Shaping a nanobody against a RelE/ParE family toxin

The surface covered by the nanobody consisted of a helical face, mixing charged and hydrophobic side chains, and a neighboring beta strand. It belonged to a RelE/ParE family toxin from a type II toxin-antitoxin system of Bacillota.

Target sequence: MMDTFSVVFYETLSGDKPAKVFLNELSDKQRAKTIRDLKILELYGNRLREPQSKYLEEGIYELRTKQGSNISSILYFFFVGKCIVLTNGFVKKSMKTPKDAITLAVKYKKDYIERYR

Starting nanobody: QVQLVESGGGLVQAGGSLRLSCAASRSISGISLMGWYRQAPGKQRELVADILRSGFTVYADSVKGRFTIARDNAKNTAYLQMNSLKPEDTAVYYCNAIRMDGRIEELWGQGTQVTVSS

A model of the two together, with the target as the first chain:
Amino acid sequence: MMDTFSVVFYETLSGDKPAKVFLNELSDKQRAKTIRDLKILELYGNRLREPQSKYLEEGIYELRTKQGSNISSILYFFFVGKCIVLTNGFVKKSMKTPKDAITLAVKYKKDYIERYR
Amino acid sequence: QVQLVESGGGLVQAGGSLRLSCAASRSISGISLMGWYRQAPGKQRELVADILRSGFTVYADSVKGRFTIARDNAKNTAYLQMNSLKPEDTAVYYCNAIRMDGRIEELWGQGTQVTVSS
């Protein structure tokens, strides 16, 4: 039996979970589909490939969920112990990932690693 | 430790109805998606229906118009009303829930047998 990954929400020092907030702000249709893709991410982990998952930079990956012309995206990174940490999310109209979202994900990753070193 | 408990399965004649229930074993928060999967002998487990906390539903094409999913958010309970049952609906039905708290957790019930005789 193949072990699945643990998928966790990054939590800021103030207790906010940016990726969870993003999920709760999605339309019902986008949220249902995105939750199903997160279940797939939990099952496949680092074996998930394009078009669902894309490596960006600095260990940040993007989970993509298309619904019509919109793409809802959750950024994430891998941590020790088969752990996937969800950092933040956004909606985009094109395949281009906003630099600000990547910068924020990298900031959250560094904070997470510092807290659990 | 939270478990999902199914009830309402059984034997029914074609054209008949059954109502499945699924409840969490204790009070919990963070259940975002609840639903039902089924698995017939020799087949892969397939989604039957699921429902968000908001009431938004998704159904498999094979059950649209015959099955209705509902949930009671206060009780963390999901219901599957199955009408106009066919022999092809014979399967073990599994309750499923996705909890989203500090982590994403998938919960499964042990399954309940539904048998539709011709």
């Amino acid at each position: 039996m193949m072990d699945t990954f643990s998928v966790v929400f990054y939590e800021t020092l103030s207790g906010d979970k940016p990726a969870k907030v993003f999920l709760n702000e999605l339309s019902d249709k986008q949220r249902a589909k995105t939750i199903r893709d997160l279940k797939i991410l939990e099952l496949y982990g680092n074996r998930l490939r394009e078009p669902q998952s894309k490596y960006l930079e600095e260990g940040i990956y993007e989970l993509r969920t298309k619904q019509g012309s919109n793409i809802s995206s959750i950024l994430y990174f891998f941590f020790v112990g088969k752990c996937i940490v969800l950092t933040n999310g956004f909606v985009k109209k094109s395949m281009k990932t906003p630099k600000d979202a990547i910068t924020l994900a990298v900031k959250y990753k560094k904070d997470y690693i510092e807290r659990y070193r | 430790q939270v478990q999902l408990v199914e009830s309402g399965g059984g034997l029914v004649q074609a054209g008949g109805s059954l109502r499945l229930s699924c409840a969490a074993s204790r009070s919990i928060s963070g259940i975002s998606l609840m639903g039902w999967y089924r698995q017939a002998p020799g087949k892969q487990r397939e989604l039957v229906a699921d429902i968000l906390r908001s009431g938004f539903t998704v159904y498999a094409d094979s059950v649209k118009g015959r099955f209705t999913i509902a949930r009671d958010n206060a009780k963390n309970t999901a219901y599957l009303q199955m009408n106009s049952l066919k022999p092809e609906d014979t399967a073990v039905y599994y309750c499923n829930a996705i909890r989203m708290d500090g982590r994403i957790e998938e919960l499964w019930g042990q399954g309940t047998q539904v048998t539709v005789s011709s």

All structures and changes in binding were computed, and none was checked by experiment. Residues are numbered sequentially along each chain, without an antibody scheme, and belong to the binder unless labeled as the target's.

In the starting model, the binder's CDR2 loop lay against the helix bearing target D28, A32 and R36. CDR3 covered target I35 and paired its backbone with target V7 and F9, while framework Y37 hydrogen-bonded to target K39. Each candidate was built from the best design so far, called the working design, and compared with it.

The first candidate changed I to L at position 104, where isoleucine touched target V7, F9 and L38. With this mutation, the complex was predicted to be more stable. Leucine kept the backbone hydrogen bond to target V7 and the packing against target V7 and L38, but lost target F9. The contacts did not explain the gain. L104 entered the working design.

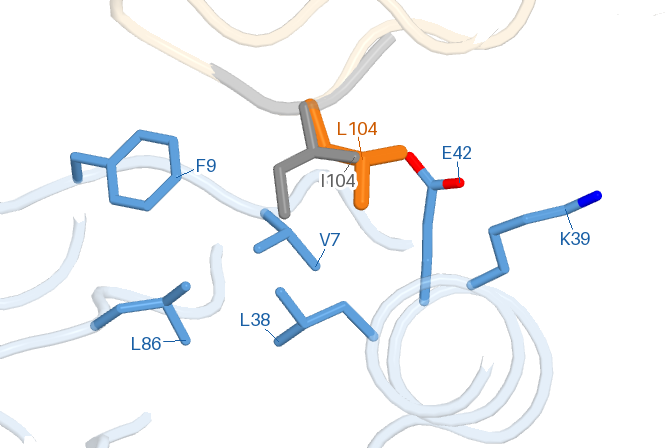
I to L at position 104 near target V7, F9 and L38, with the old side chain gray, the new orange and target residues blue. These views use one predicted model apiece and draw its polar contacts as dashes; only those that persist from model to model count as bonds in the text.

Candidate 2 changed D to Q at position 50, V to I at 58, R to N at 103 and E to Y at 106. D50 and E106 had formed salt bridges with target R36 and K39, V58 grazed target R36, and R103 touched target V8. Modeling suggested much looser binding. The nanobody adopted another pose, with Y106 against target F9, K17 and K20, perhaps because both salt bridges had helped orient it.

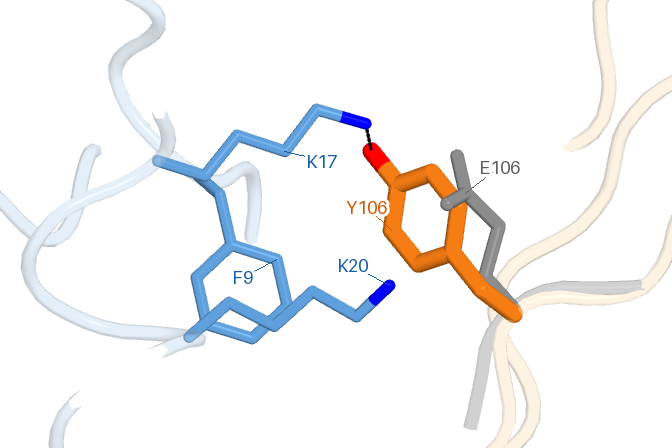
E to Y at position 106 near target F9, K17 and K20, with the old binder laid onto the new pose.

Candidate 3 changed S to F at position 32, F to I at 56, M to W at 100 and E to Q at 106. S32 had grazed target I35, F56 covered target D28, K29 and A32, M100 touched target F9, L23 and I35, and E106 paired with target K39. Predicted binding fell far below that of the working design. No reliable pose emerged, so crowding by the two new rings was only a possibility.

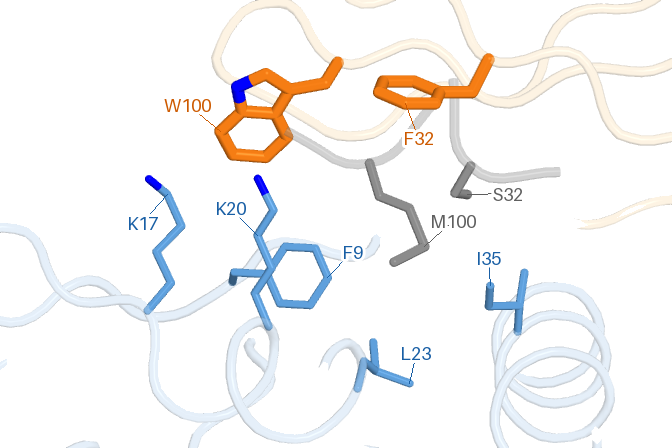
M to W at position 100 and S to F at 32, laid onto the earlier pose near target F9, L23 and I35.

Candidate 4 changed S to A at position 32, I to L at 98, M to P at 100 and R to G at 103. The first three had met target I35 to varying degrees, and R103 touched target V8. The complex was expected to be less stable. The binder shifted, placing P100 against target M2 and L43. Proline restricts a backbone and glycine frees it, so together they may have reshaped CDR3.

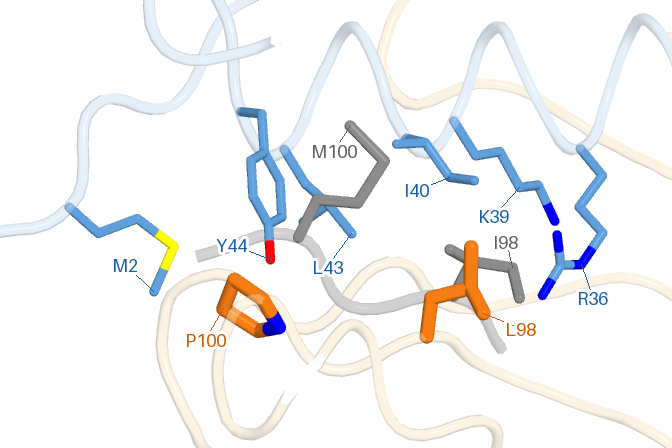
M to P at position 100 and I to L at 98 near target M2, R36 and L43, with the old binder laid onto the new pose.

Candidate 5 changed F to Y at position 56, V to N at 58, I to V at 98 and G to D at 102. F56 and V58 had faced the target helix, I98 touched target I35 and K39, and the G102 backbone bonded to target F9. The model suggested tighter binding. Most contacts persisted, although Y56 left target A32 and M100 lost a backbone hydrogen bond to target K20. Nothing here explained the gain, and all four mutations were carried forward.

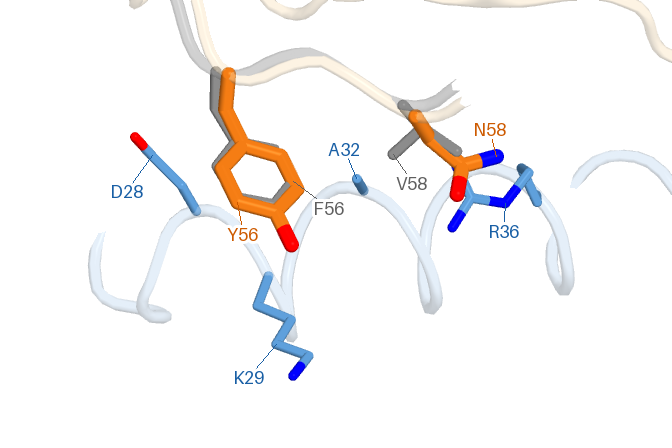
F to Y at position 56 and V to N at 58 near target D28, K29, A32 and R36.

Candidate 6 changed V to I at position 98, M to L at 100, D to G at 102 and L to I at 104, in the stretch covering target V7, F9 and I35. It underperformed the working design in predicted binding. L100 packed against target I35 without reaching target F9 or L23, and D101 lost a salt bridge to target K20. Undoing the favorable leucine at 104 probably contributed.

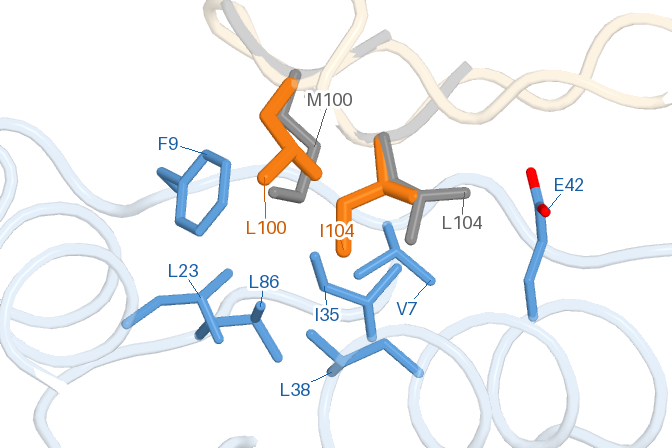
L to I at position 104 and M to L at 100 near target V7, F9, L23 and I35.

Candidate 7 changed S to G at position 32, D to W at 50, Y to F at 56 and D to Q at 101. S32 and Y56 had lain along the target helix, while D50 and D101 paired with target R36 and K20. A far less stable complex was predicted. W50 rested on target A32, and Q101 kept only a hydrogen bond to target K20. Removing two acids from basic partners was the likely cost.

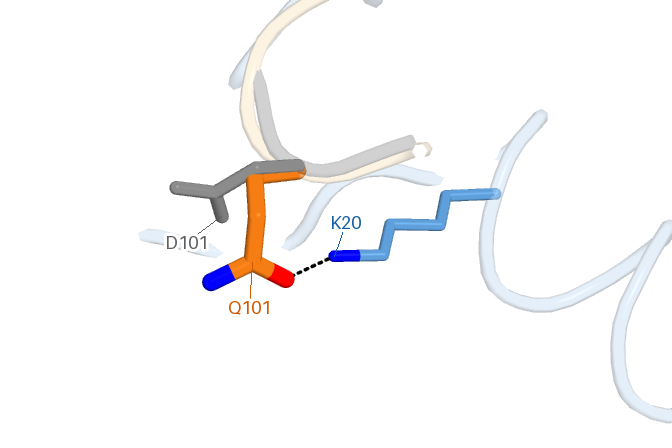
D to Q at position 101 beside target K20.

Candidate 8 changed D to L at position 50, Y to G at 56, N to H at 58 and V to G at 98. D50 and N58 had faced target R36, Y56 covered target D28 and K29, and V98 touched target I35 and K39. Modeled binding loosened greatly. The binder could not be placed with confidence, plausibly because an acid and two packing side chains had gone at once.

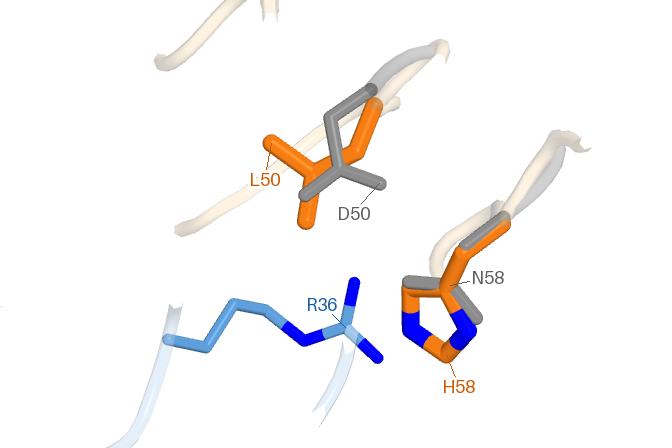
D to L at position 50 and N to H at 58, laid onto the earlier pose near target R36.

Candidate 9 changed D to I at position 50, L to F at 52, Y to A at 56 and R to Q at 103. The first three had together held target D28, K29, A32 and R36, and R103 touched target V8. Computed binding trailed the working design badly. I50 could form no salt bridge, A56 lost target K29, and N96 and V98 lost target K39, suggesting that disturbing CDR2 also unsettled CDR3.

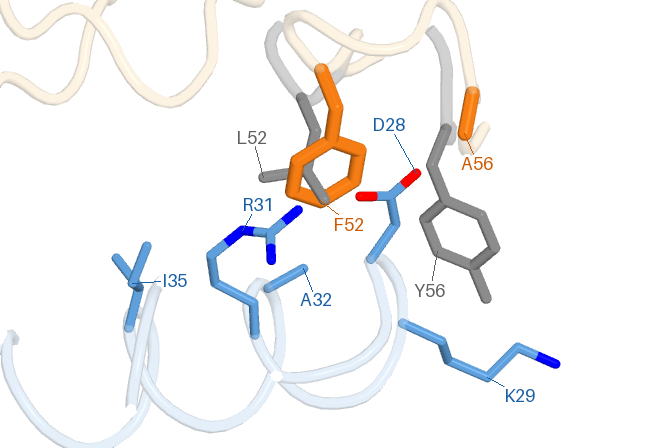
L to F at position 52 and Y to A at 56 near target D28, K29 and A32.

Candidate 10 changed S to A at position 32, R to D at 53, M to L at 100 and D to E at 101. S32 had grazed target I35, R53 had no steady partner, M100 touched target F9, L23 and I35, and D101 paired with target K20. The complex was predicted to be more stable. D53 formed a salt bridge with target R31, which L52 now touched too. L100 covered target F9 and I35, and E101 retained target K20. Turning a positive charge negative beside an arginine was a plausible cause, though it was not isolated. All four mutations joined the working design.

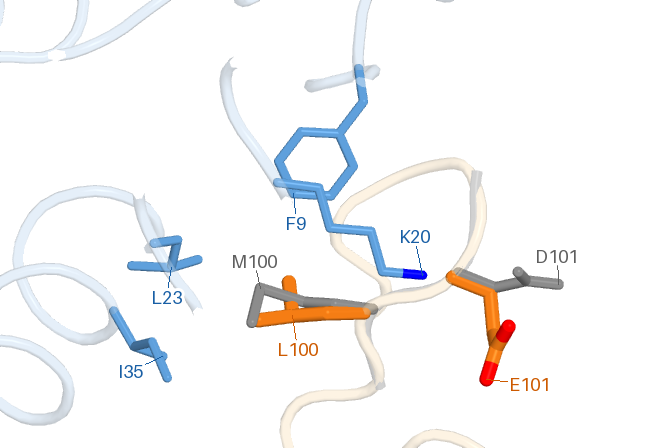
M to L at position 100 and D to E at 101 near target F9, K20, L23 and I35.

Candidate 11 changed D to N at position 50, S to N at 54, D to Q at 102 and E to F at 106. The three acids had paired with target R36, K17 and K39, respectively, and S54 hydrogen-bonded to target D28. The model indicated much looser binding. N54 kept its hydrogen bond and F106 lay against target L38, K39 and E42, but this packing apparently could not replace the salt bridges.

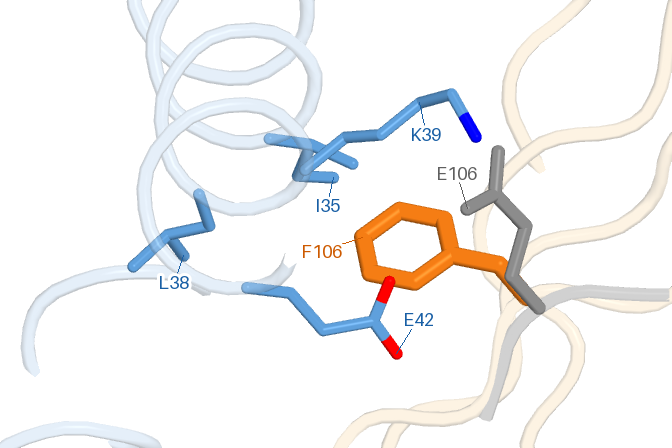
E to F at position 106 near target L38, K39 and E42.

Candidate 12 changed L to I at position 33, L to N at 52, N to Y at 96 and R to S at 103. L33 had touched target I35, L52 covered target D28, R31 and A32, N96 bonded to target K39, and R103 touched target V8. Predicted binding fell far short of the working design's. I33 and S103 kept their partners, but N52 only grazed target D28 and Y96 made no lasting contact, making these two the likelier causes.

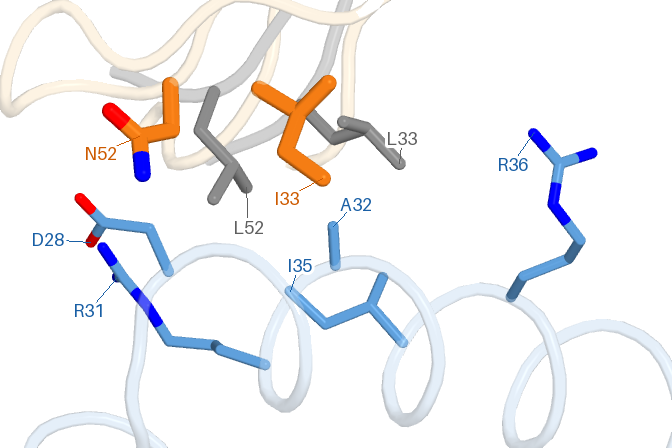
L to N at position 52 and L to I at 33 near target D28, R31, A32 and I35.

Candidate 13 changed Y to F at position 56, V to L at 98, E to D at 101 and R to G at 103. Their partners had included target D28, I35, K20 and V8, respectively. The complex was expected to be about as stable as before, and the working design stood. F56 and L98 preserved their packing, while D101 lacked the salt bridge and G103 merely brushed the target strand. Those two side-chain contacts seemed dispensable in this combination.

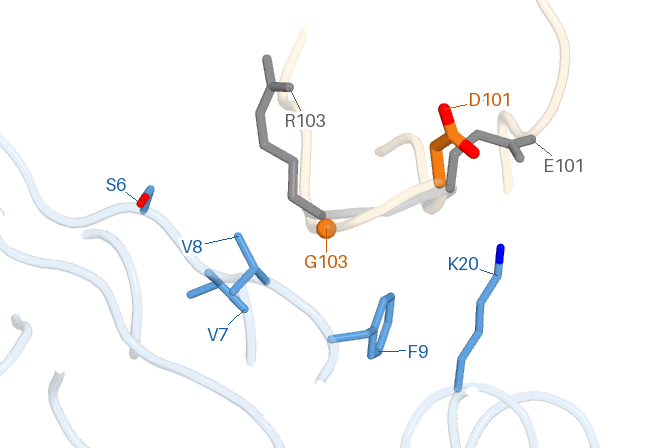
E to D at position 101 and R to G at 103 near target V8, F9 and K20.

Candidate 14 changed L to M at position 33, where leucine touched target I35. Modeled binding was essentially unchanged. Methionine reached target A32 as well as I35, but the cost of ordering a more flexible side chain may have offset the added contact. L33 was retained.

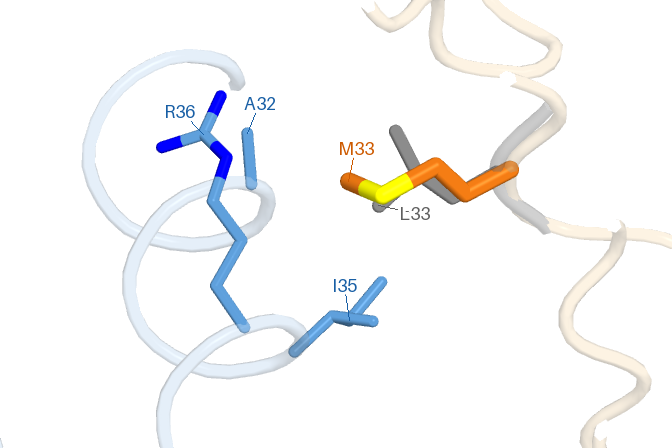
L to M at position 33 near target A32, I35 and R36.

Candidate 15 changed N to D at position 96, where asparagine hydrogen-bonded to target K39. Its predicted binding paralleled that of the working design. D96 made a salt bridge with the same lysine, perhaps gaining little because E106 already paired with it and removing water from a charge is costly. N96 stayed.

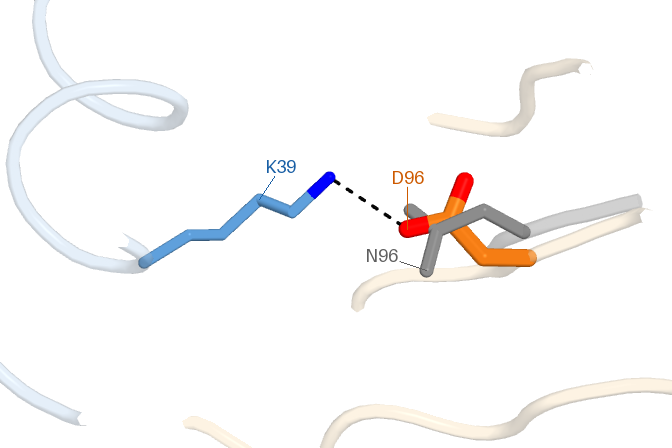
N to D at position 96 beside target K39.

Candidate 16 changed D to L at position 50, L to Y at 52, Y to D at 56 and L to M at 104. D50 had paired with target R36, L52 and Y56 met target D28, and L104 touched target V7, L38, K39 and E42. The computed complex was far less stable. M104 kept those contacts, but the bridge to target R36 vanished, and both D56 and D53 lay near target D28, probably repelling it.

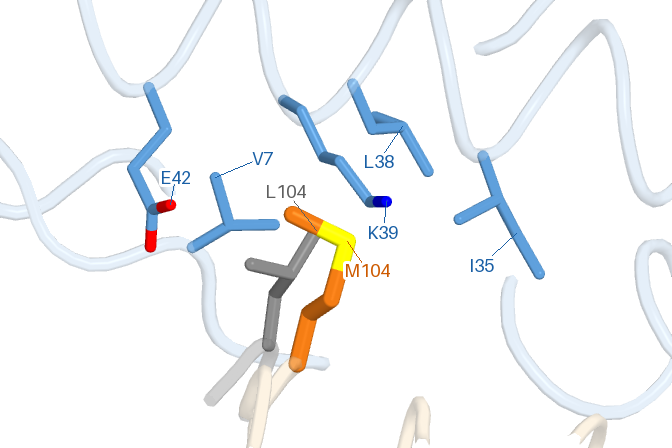
L to M at position 104 near target V7, L38, K39 and E42.

Candidate 17 changed L to Y at position 52, N to D at 58, V to F at 98 and R to K at 103. L52 and V98 had packed along the target helix, N58 grazed target R36, and R103 touched target V8. Modeling pointed to much weaker binding. Y52 lost target R31, L33 lost target I35, and Y37 and N96 lost target K39. The larger rings may have propped the surfaces apart.

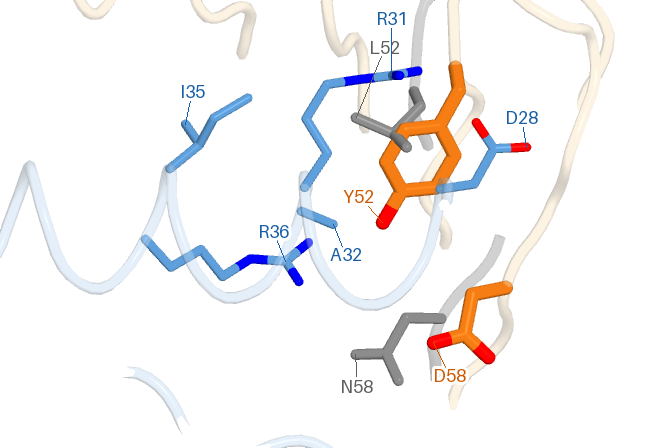
L to Y at position 52 and N to D at 58 near target D28, R31, A32 and R36.

Candidate 18 changed D to E at position 50, D to N at 53, L to Y at 100 and D to R at 102. The acids had paired with target R36, R31 and K17, and L100 touched target F9 and I35. Predicted binding roughly matched the working design, which was kept. E50 preserved its salt bridge, while the other two disappeared. Y100 added packing against target K20 and L23 and hydrogen bonds to target N24 and R31, possibly compensating.

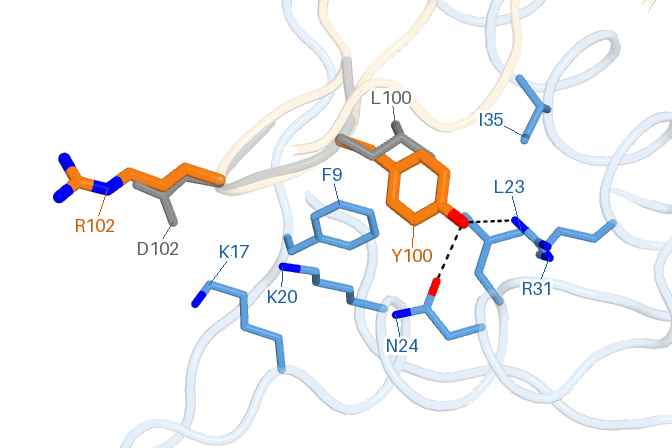
L to Y at position 100 and D to R at 102 near target F9, K17, N24 and R31.

Candidate 19 changed A to Y at position 32, L to V at 52, S to R at 54 and V to Y at 98. A32 had grazed target R31 and I35, L52 and S54 met target D28, and V98 touched target I35 and K39. The complex was predicted to be much less stable. Y32 hydrogen-bonded to target N24, and R54 paired with target D28 but approached the like charge of target R31. As in candidate 17, L33, Y37 and N96 lost their contacts, again suggesting excess bulk at 98.

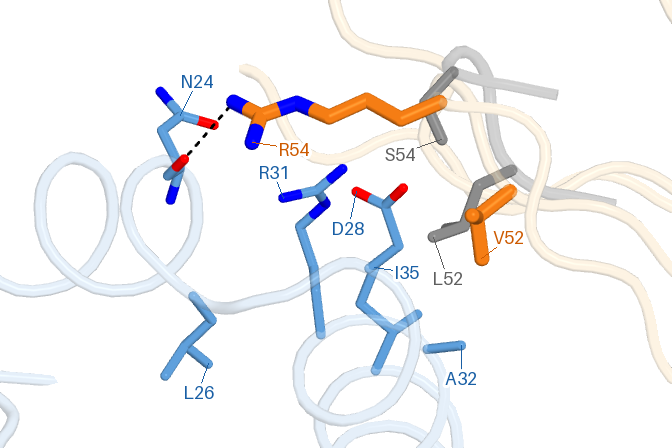
S to R at position 54 and L to V at 52 near target N24, D28, R31 and A32.

The best design overall was candidate 10, which also carried the mutations of candidates 1 and 5. Its interface was modeled with confidence, and its predicted binding was far better than that of the starting nanobody.

Final sequence: QVQLVESGGGLVQAGGSLRLSCAASRSISGIALMGWYRQAPGKQRELVADILDSGYTNYADSVKGRFTIARDNAKNTAYLQMNSLKPEDTAVYYCNAVRLEDRLEELWGQGTQVTVSS

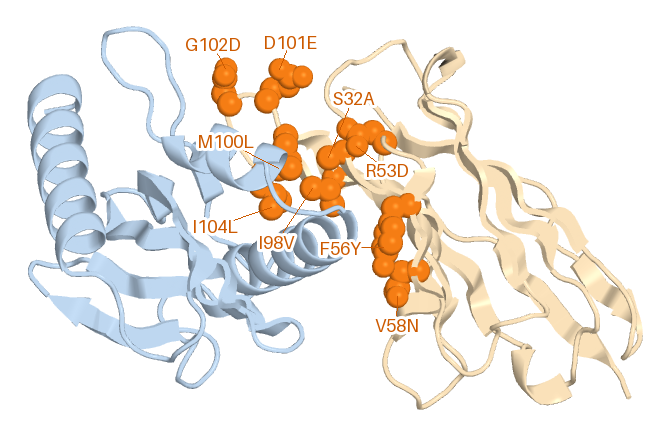
The final complex, with the target pale blue, the binder pale orange and side chains that differ from the start as orange spheres.

The predictions favored a binder that met the target's basic residues with acids. Position 50, opposite target R36, gave the most consistent evidence: aspartate or glutamate served, and every candidate lacking an acid there fared far worse, though always alongside other mutations. Replacing E106, which held target K39 together with Y37 and N96, likewise accompanied large predicted losses. Acids at 53, 101 and 102 paired with target R31, K20 and K17, but these bridges appeared more expendable.

For packing, the models favored leucine at 52 and an aromatic ring at 56 against the target helix, with leucine or methionine at 33 and an aliphatic residue such as valine at 98 over target I35. Position 100 accepted methionine, leucine or tyrosine beside target F9. The backbones of 102 and 104 paired with the target strand, and leucine over isoleucine at 104 was the only gain traced to a single mutation. The predictions argued against rings at 52 or 98, proline at 100, a very small or acidic residue at 56, and giving up the salt bridges to target R36 and K39 for extra hydrophobic contact.